# Side-chain replacements in an antibody Fv designed against a molybdopterin synthase subunit

The target is the sulfur carrier subunit of molybdopterin synthase from Bacteroidota, a small protein of molybdenum cofactor biosynthesis.

Target sequence: MKIHAFGAAKDITGSSLIDFPVEETFVKVKDLKSLLYAKYPDLTNLPSLAISVNLFYASEDTMVNKHDEVALIPPVSGG

The starting antibody Fv: VH: QVQLQQSGPELVRPGASVKMSCKASGYTFTKYGMHWVKQRPGQALEWIGMIIPESGIVTLNQKFRGKATLNVDKSSNTAYMQLSSLTSEDSAVYYCARITYSNNYWGQGTTLTVSS VL: DIQMTQSPASLSASVGETVTITCRASENLFGFLTWYQQKQGKSPQLLVYNLEYLAEGVPSRFSGSGSGTQFSLKINSLQPEDFGGYFCQHINMLTNTFGGGTKLEVK

Structure prediction before any mutation:
């Protein structure tokens, strides 16, 4: 599964585009976030990390597959 | 393979309305937003708006509020755009597009000519 | 609303030259910047996504760069097929904005 990372999330993953293998054909966003936190523990340091799917903000229950474009969207703060 | 097939060219009079279509194939229609883009001859691309087929939620460029209406028919995998109160400034090529981060698919465009 | 200023509006160059097109945004885009090529009478074609990644089939003579509010597309050693239109785009979950475009013509 390809995952895009932006802003502070990119700094943590080390790349704006990562290959993140997932065994299941379909996975819920909430379960994908748990797997991501296990591999990239510093993502838990972000105050709020959103997931987008195909350029839309996804809910925790959204199902994703290998054809979906997933992105890690950190909060945008003043600066 | 992803394809976006747009309806044919339109020639209309000022003040009329027109409805153009964009038929999608080769992907799960409801998983992706459909964008509409205007381009007048020799000019830049101008974003009209986007519709989320699953929910029917529309986001329009403020410039096109009252001008453009976006709809989908999920059973036929087809997006529609209606333009109302046409003037010569509406003469343009109109594209539908499925846009994500790394994959973009554009229709061939529909030419609209509004005769004065 | 985010404003995108693309320059130059037109550019004349010869085959074999290297050119740079720039795009400036009114605010930080956080990496949401895309480049398109558009041949006359054709729909846009994706060229570069997420600032720097080449789309499938795009030759390595194209490169994208930039950060924050300023971005560039560089074309090394122009080929005859490279003449045409070029546009930057900012798109995310909420907004979609195109730059004004650059017409690249043979000198």
């Amino acid at each position: 599964m390809k995952i895009h990372a932006f802003g502070a999330a990119k700094d943590i993953t080390g790349s704006s585009l990562i290959d993140f293998p997932v065994e299941e054909t379909f996975v819920k966003v909430k379960d994908l976030k748990s797997l991501l936190y296990a591999k990239y523990p510093d993502l838990t340091n972000l105050p709020s990390l959103a997931i987008s799917v195909n350029l839309f903000y996804a809910s925790e229950d959204t199902m994703v597959n290998k054809h979906d474009e997933v992105a890690l969207i950190p909060p945008v703060s003043g600066g | 393979q992803v394809q976006l097939q747009q309806s044919g060219p339109e020639l209309v009079r000022p003040g009329a309305s027109v409805k153009m279509s964009c038929k999608a194939s080769g992907y799960t229609f409801t998983k992706y937003g459909m964008h509409w883009v205007k381009q007048r001859p020799g000019q830049a691309l101008e974003w009209i708006g986007m519709i989320i087929p699953e929910s029917g939620i529309v986001t329009l460029n403020q410039k096109f509020r009252g001008k453009a209406t976006l709809n989908v028919d999920k059973s036929s995998n087809t997006a529609y755009m209606q333009l109302s109160s046409l003037t010569s400034e509406d003469s343009a090529v109109y594209y539908c597009a499925r846009i994500t981060y790394s994959n973009n698919y554009w229709g061939q465009g529909t030419t609209l000519t509004v005769s004065s | 609303d985010i404003q995108m200023t693309q320059s130059p509006a037109s550019l004349s160059a010869s085959v074999g030259e290297t050119v740079t097109i720039t795009c400036r945004a009114s605010e930080n885009l956080f990496g949401f910047l895309t480049w398109y090529q558009q041949k006359q009478g054709k729909s846009p074609q994706l060229l570069v996504y997420n600032l720097e990644y080449l789309a499938e089939g795009v030759p390595s003579r194209f490169s994208g760069s930039g950060s924050g509010t300023q971005f560039s597309l560089k074309i090394n050693s122009l080929q005859p097929e490279d003449f045409g239109g070029y546009f930057c785009q900012h798109i995310n979950m909420l907004t979609n904005t195109f730059g004004g475009g650059t017409k690249l013509e043979v000198k």

Numbering is sequential along each chain. The prefixes H: and L: mark the binder's heavy and light chains, and unprefixed residues belong to the target.

The site combines strand residues, including His4, Ala71 and Ile73, with loops carrying Phe6, Asn54 to Tyr57, the acidic Asp68 and Glu69, and Val76 near the C terminus. All structures and binding effects described here are computed, not measured. Each round modifies the parent, the best design up to that point.

## Round 1: H:p.Tyr101Asp

In CDR-H3, H:Tyr101 lies against His4, Phe6, Leu55, Glu69 and Ala71, and hydrogen-bonds to Ser52 and, through its backbone, to Glu69. With aspartate, predicted binding moves sharply downward, and the parent stays.

The variant cannot be placed reliably on the target. A carboxylate is probably costly to bury in this largely nonpolar pocket, particularly beside Glu69.

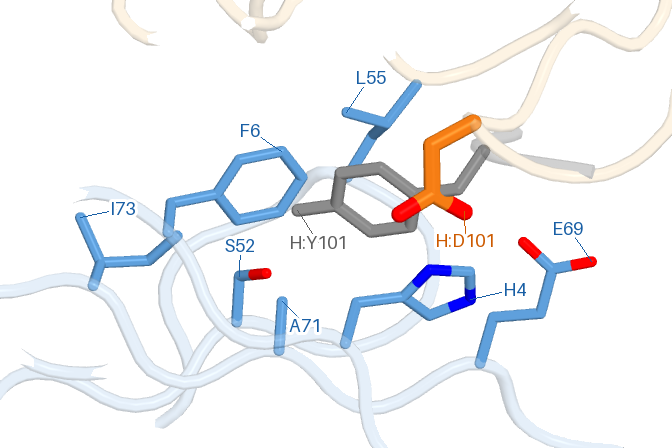
H:p.Tyr101Asp laid onto the parent's pose near Phe6, Leu55 and Glu69, with the old side chain gray, the new one orange and target residues blue. Throughout, dashed lines are the polar contacts of just the one model drawn; the description keeps to bonds found in a majority of the models.

## Round 2: L:p.Met93Pro

L:Met93 of CDR-L3 touches Ser52, Leu55, Phe56, Tyr57 and Ile73. Introducing proline raises the predicted affinity, and the variant becomes the parent.

Proline keeps all these partners except Ser52. L:Phe30 gains packing and a backbone hydrogen bond with Gly7, while the hydrogen bonds from H:Tyr101 to Ser52 and from H:Asn103 to Glu69 disappear. The ring may stiffen the loop while still covering the hydrophobic patch.

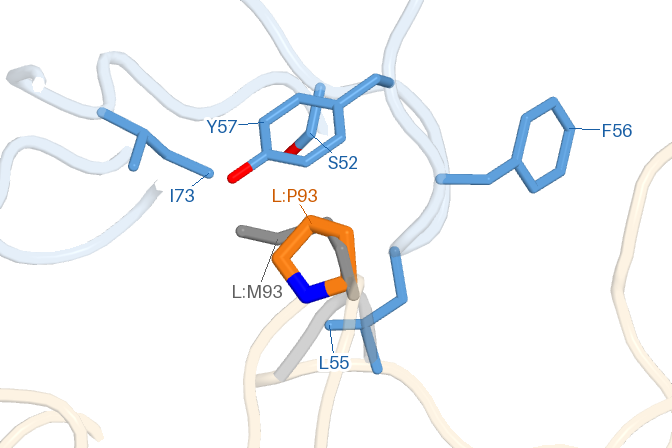
L:p.Met93Pro with Leu55, Phe56, Tyr57 and Ile73.

## Round 3: H:p.Ile99Gly and L:p.Glu52Gln

H:Ile99 of CDR-H3 only grazes Leu55, and L:Glu52 of CDR-L2 is marginally in contact with Lys10 and Ser16. The joint effect of glycine and glutamine on predicted binding is a reduction, so neither is kept.

H:Gly99 skims Asn54 and Leu55, and L:Gln52 has no lasting partner. H:Thr100 loses Asn54 and its hydrogen bond to Glu69, and L:Pro93 loses Phe56. Glycine may loosen CDR-H3, or the lost charge near Lys10 may matter; the two effects cannot be separated.

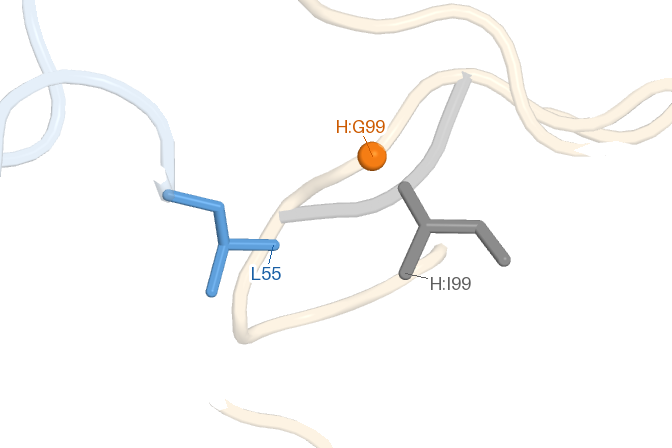
H:p.Ile99Gly beside Leu55.

## Round 4: L:p.Asn92Trp

L:Asn92, in CDR-L3, makes only slight contact with Leu55. Versus the parent, the tryptophan variant is predicted to bind worse, and it is set aside.

The indole reaches Ile73 and Val76, and H:Tyr101 regains its bond to Ser52, but L:Tyr49 leaves His4. The added bulk may shift the light chain at a cost that the new packing does not repay.

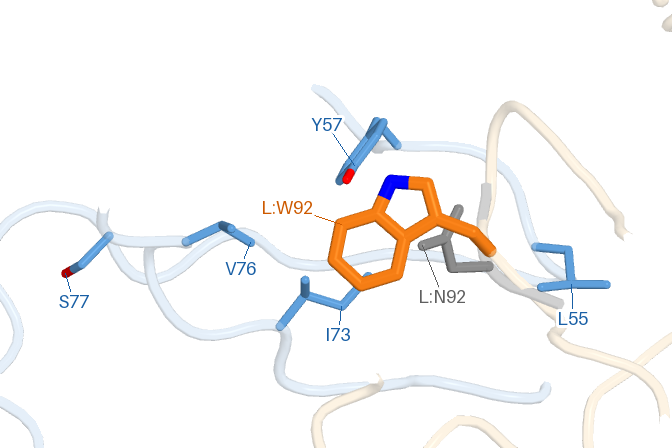
L:p.Asn92Trp with Leu55, Ile73 and Val76.

## Round 5: H:p.Tyr101Phe

In the parent, H:Tyr101 contacts His4, Phe6, Leu55, Glu69 and Ala71, and its hydrogen bond to the target is the backbone one with Glu69. The modelled complex with phenylalanine is tighter, and this variant becomes the parent.

The ring no longer touches His4 but keeps the rest, backbone bond included. The likely benefit is that a hydroxyl without a target partner need no longer be buried.

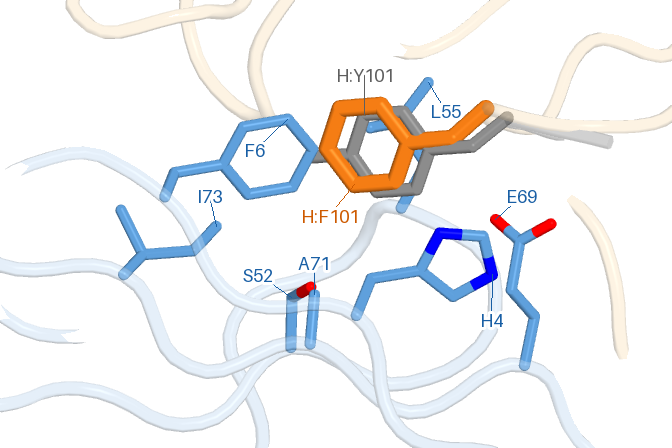
H:p.Tyr101Phe among His4, Phe6, Ser52, Leu55, Glu69 and Ala71.

## Round 6: L:p.Pro93Ala

L:Pro93 now rests on Leu55, Tyr57 and Ile73. With alanine, the predicted association deteriorates severely, and proline is retained.

No dependable binding arrangement emerges. Methionine and proline both cover this patch, whereas a methyl group is probably too small, and it also lacks proline's restraint on the backbone.

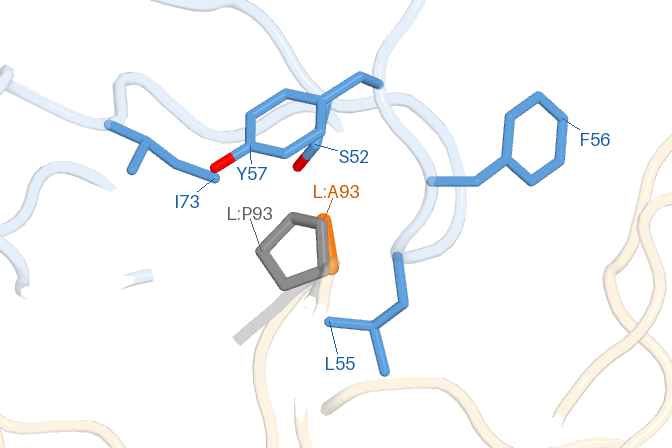
L:p.Pro93Ala facing Leu55, Tyr57 and Ile73.

## Round 7: H:p.Phe101Met

H:Phe101 sits against Phe6, Leu55, Glu69 and Ala71, with its backbone bonded to Glu69. Per the model, binding with methionine moves downward, leaving the parent in place.

Methionine keeps these contacts and adds His4. L:Tyr49 loses His4, and L:Tyr53 trades packing on Leu17 for a hydrogen bond to Ser16. The local contacts do not explain the decline, although a flexible side chain may cost more to immobilize.

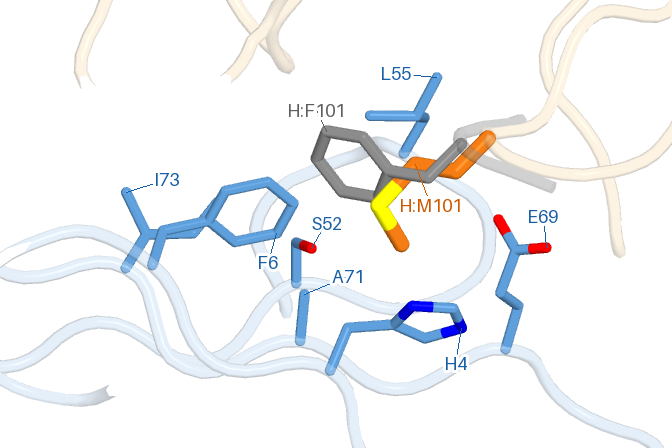
H:p.Phe101Met with His4, Phe6, Leu55, Glu69 and Ala71.

## Round 8: L:p.Leu51Gln

L:Leu51 of CDR-L2 just brushes Lys10. Introducing glutamine keeps the predicted affinity about level, and the parent stands.

Glutamine touches Lys10 just as lightly, which suggests that polarity matters little at this edge of the site.

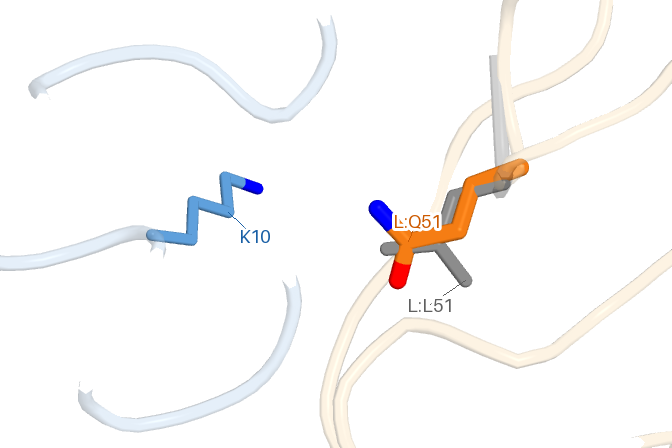
L:p.Leu51Gln near Lys10.

## Round 9: H:p.Ile52Ser

H:Ile52, in CDR-H2, leans on Phe56. The computed effect of serine on binding is essentially neutral, and it is not adopted.

Serine still meets Phe56, so this contact apparently does not require a large hydrophobic group.

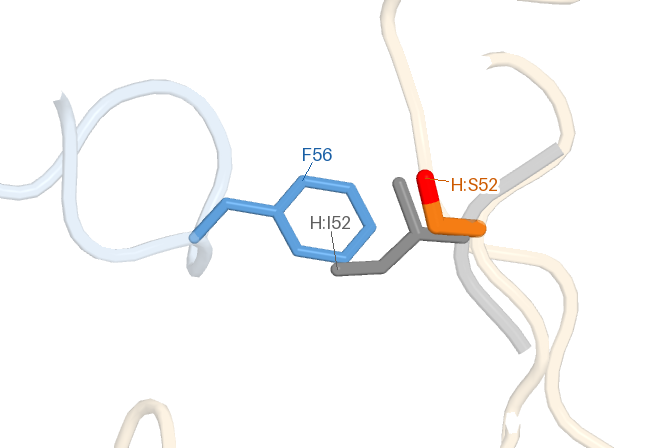
H:p.Ile52Ser against Phe56.

## Round 10: L:p.Thr95Ser

L:Thr95 of CDR-L3 has no persistent contact with the target. The serine variant is predicted to bind about as well as the parent, which is retained.

Serine also finds no partner, so the deleted methyl group presumably contributes little.

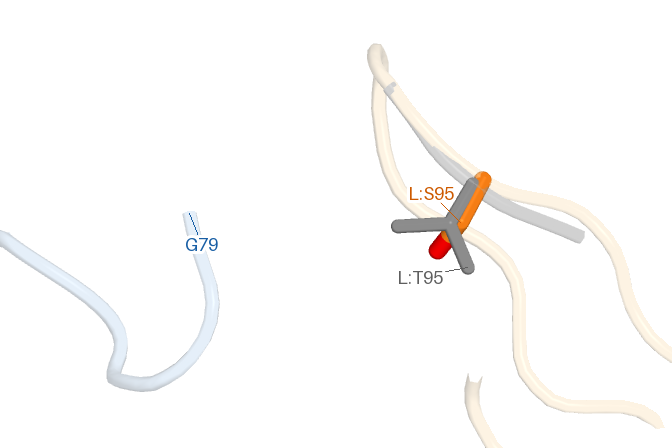
L:p.Thr95Ser and Gly79.

## Round 11: L:p.Tyr49Trp

The framework residue L:Tyr49 lies against His4. The modelled complex with tryptophan is less tight than the parent's, and tyrosine stays.

Tryptophan keeps His4, but L:Tyr53 gives up Leu17 and hydrogen-bonds to Ser16. The same exchange accompanies the decline in round 7, hinting that packing on Leu17 is worth more than that bond.

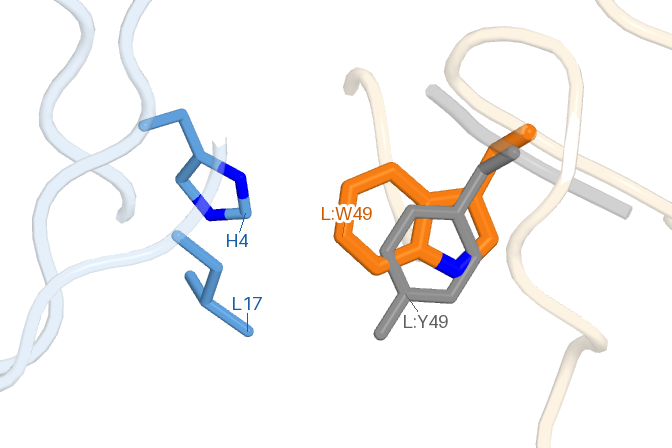
L:p.Tyr49Trp with His4 and Leu17.

## Round 12: H:p.Phe101Val

H:Phe101 occupies the pocket formed by Phe6, Leu55, Glu69 and Ala71. With valine, the predicted association seems to hold, though it does not displace the parent.

Valine touches His4, Leu55 and Glu69 and keeps the backbone bond. L:Phe32 gains His4, Leu55 and Ala71, while L:Phe30 loses Gly7 and L:Asn50 loses its hydrogen bond to His4. The ring of L:Phe32 may fill the vacated space, so position 101 need not itself be aromatic.

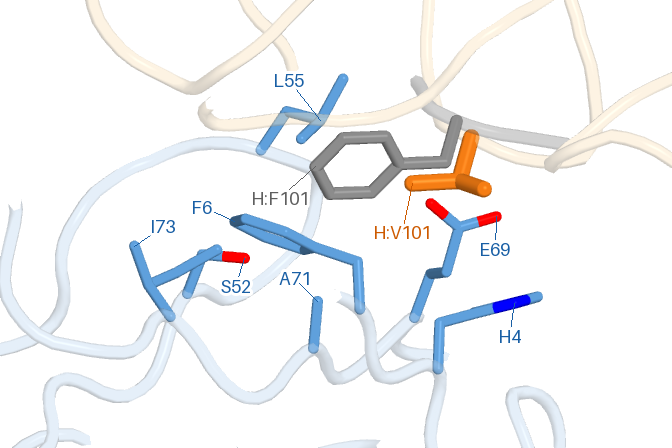
H:p.Phe101Val among His4, Phe6, Leu55, Glu69 and Ala71.

## Round 13: L:p.Thr95Ile

L:Thr95 still makes no regular contact with the target. With isoleucine, modelled binding moves neither clearly up nor down, and the parent is unchanged.

Like serine, isoleucine engages nothing consistently, probably leaving its extra hydrophobic surface unused.

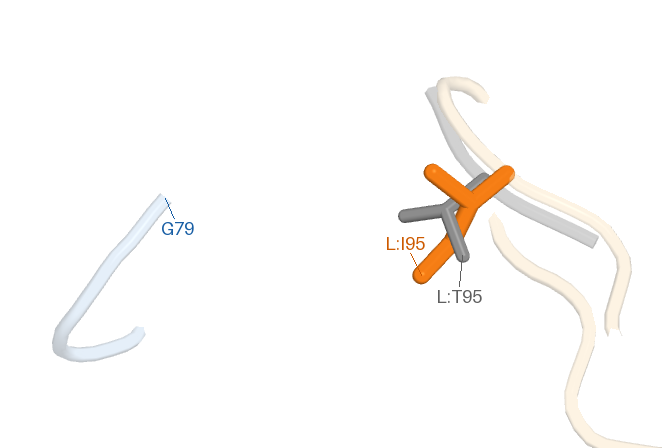
L:p.Thr95Ile and Gly79.

## Round 14: H:p.Ile52Asn and L:p.Phe32Met

H:Ile52 contacts Phe56, and L:Phe32 of CDR-L1 contacts Phe6 and Ile73. Introducing asparagine and methionine together raises the predicted affinity, and both pass into the new parent.

H:Asn52 keeps Phe56, while L:Met32 keeps Phe6 and exchanges Ile73 for Pro74. L:Phe30 also reaches Pro74, and L:Asn92 gains Val76 and a hydrogen bond to the Ser77 backbone. Closer engagement of the target's C-terminal tail may explain the gain, but neither replacement is tested alone, so neither can take the credit.

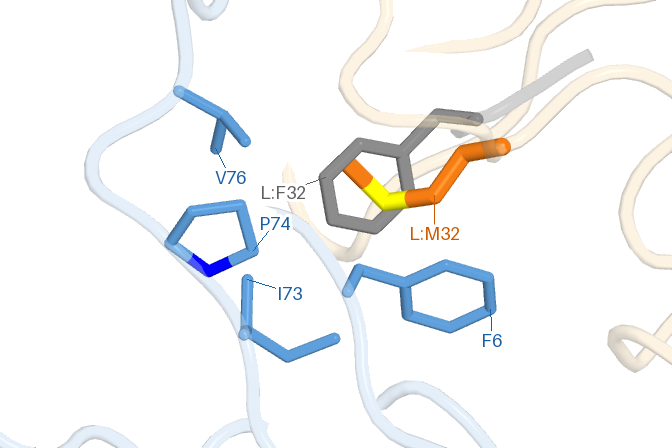
L:p.Phe32Met with Phe6, Ile73, Pro74 and Val76.

## Round 15: L:p.Asn92Thr

L:Asn92 now lies on Val76 and bonds to the backbone of Ser77. The predicted effect of threonine on binding is roughly neutral, and asparagine remains.

Threonine keeps Val76 but lacks the hydrogen bond, and L:Leu94 loses Val76. Both lost contacts thus appear dispensable. Given the earlier tryptophan result, modest size may matter more here than a specific bond.

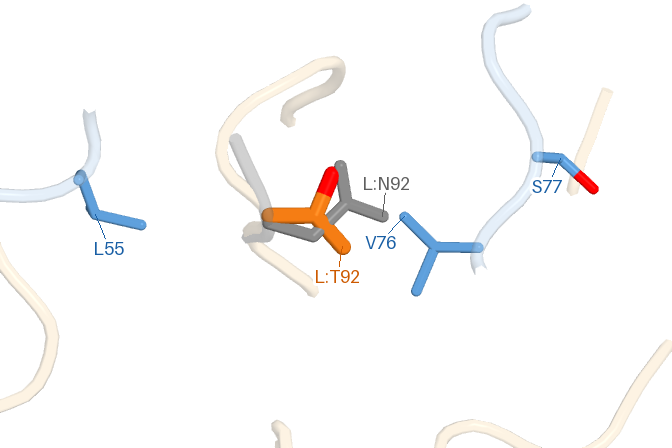
L:p.Asn92Thr with Val76 and Ser77.

## The resulting design

The best design is that of round 14, carrying H:p.Ile52Asn, H:p.Tyr101Phe, L:p.Phe32Met and L:p.Met93Pro. It is predicted to bind far better than the starting Fv, and its interface is modelled with confidence.

Final sequences: VH: QVQLQQSGPELVRPGASVKMSCKASGYTFTKYGMHWVKQRPGQALEWIGMINPESGIVTLNQKFRGKATLNVDKSSNTAYMQLSSLTSEDSAVYYCARITFSNNYWGQGTTLTVSS VL: DIQMTQSPASLSASVGETVTITCRASENLFGMLTWYQQKQGKSPQLLVYNLEYLAEGVPSRFSGSGSGTQFSLKINSLQPEDFGGYFCQHINPLTNTFGGGTKLEVK

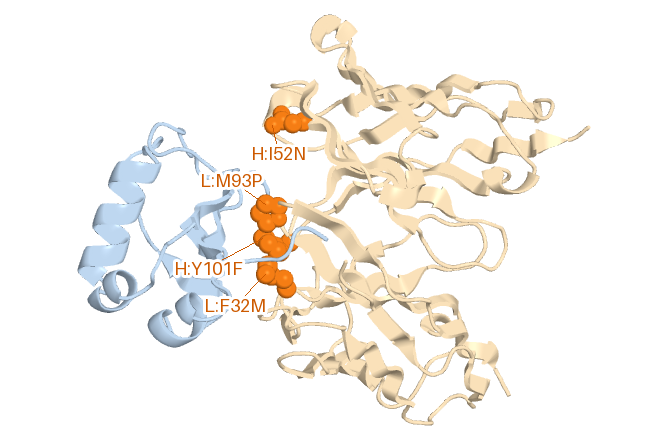
The whole final complex, with the target pale blue, the binder pale orange and side chains that differ from the start as orange spheres.

## What the target asks of a binder

The predictions favor nonpolar side chains at two anchors. H:101 faces Phe6, Leu55 and Ala71 while its backbone bonds to Glu69. Phenylalanine or valine serves best there, with tyrosine and methionine less favorable. L:93 covers Leu55, Tyr57 and Ile73, where proline is preferred to methionine.

Around these anchors, the modelled interface uses H:Thr100 and H:Ser102 as hydrogen-bond partners for Glu69, and H:Lys31 as a salt-bridge partner for Asp68. L:Tyr49, L:Asn50 and L:Tyr53 cover His4, Ser16 and Leu17. L:Phe30, L:Met32 and a modest polar residue at L:92 engage Pro74 and Val76. L:Met32 is supported only in combination with H:Asn52. Positions H:52, L:51 and L:95 tolerate the replacements tried.

The predictions weigh most heavily against aspartate at H:101 and alanine at L:93. They also disfavor tryptophan at L:49 or L:92, and the pairing of H:Gly99 with L:Gln52.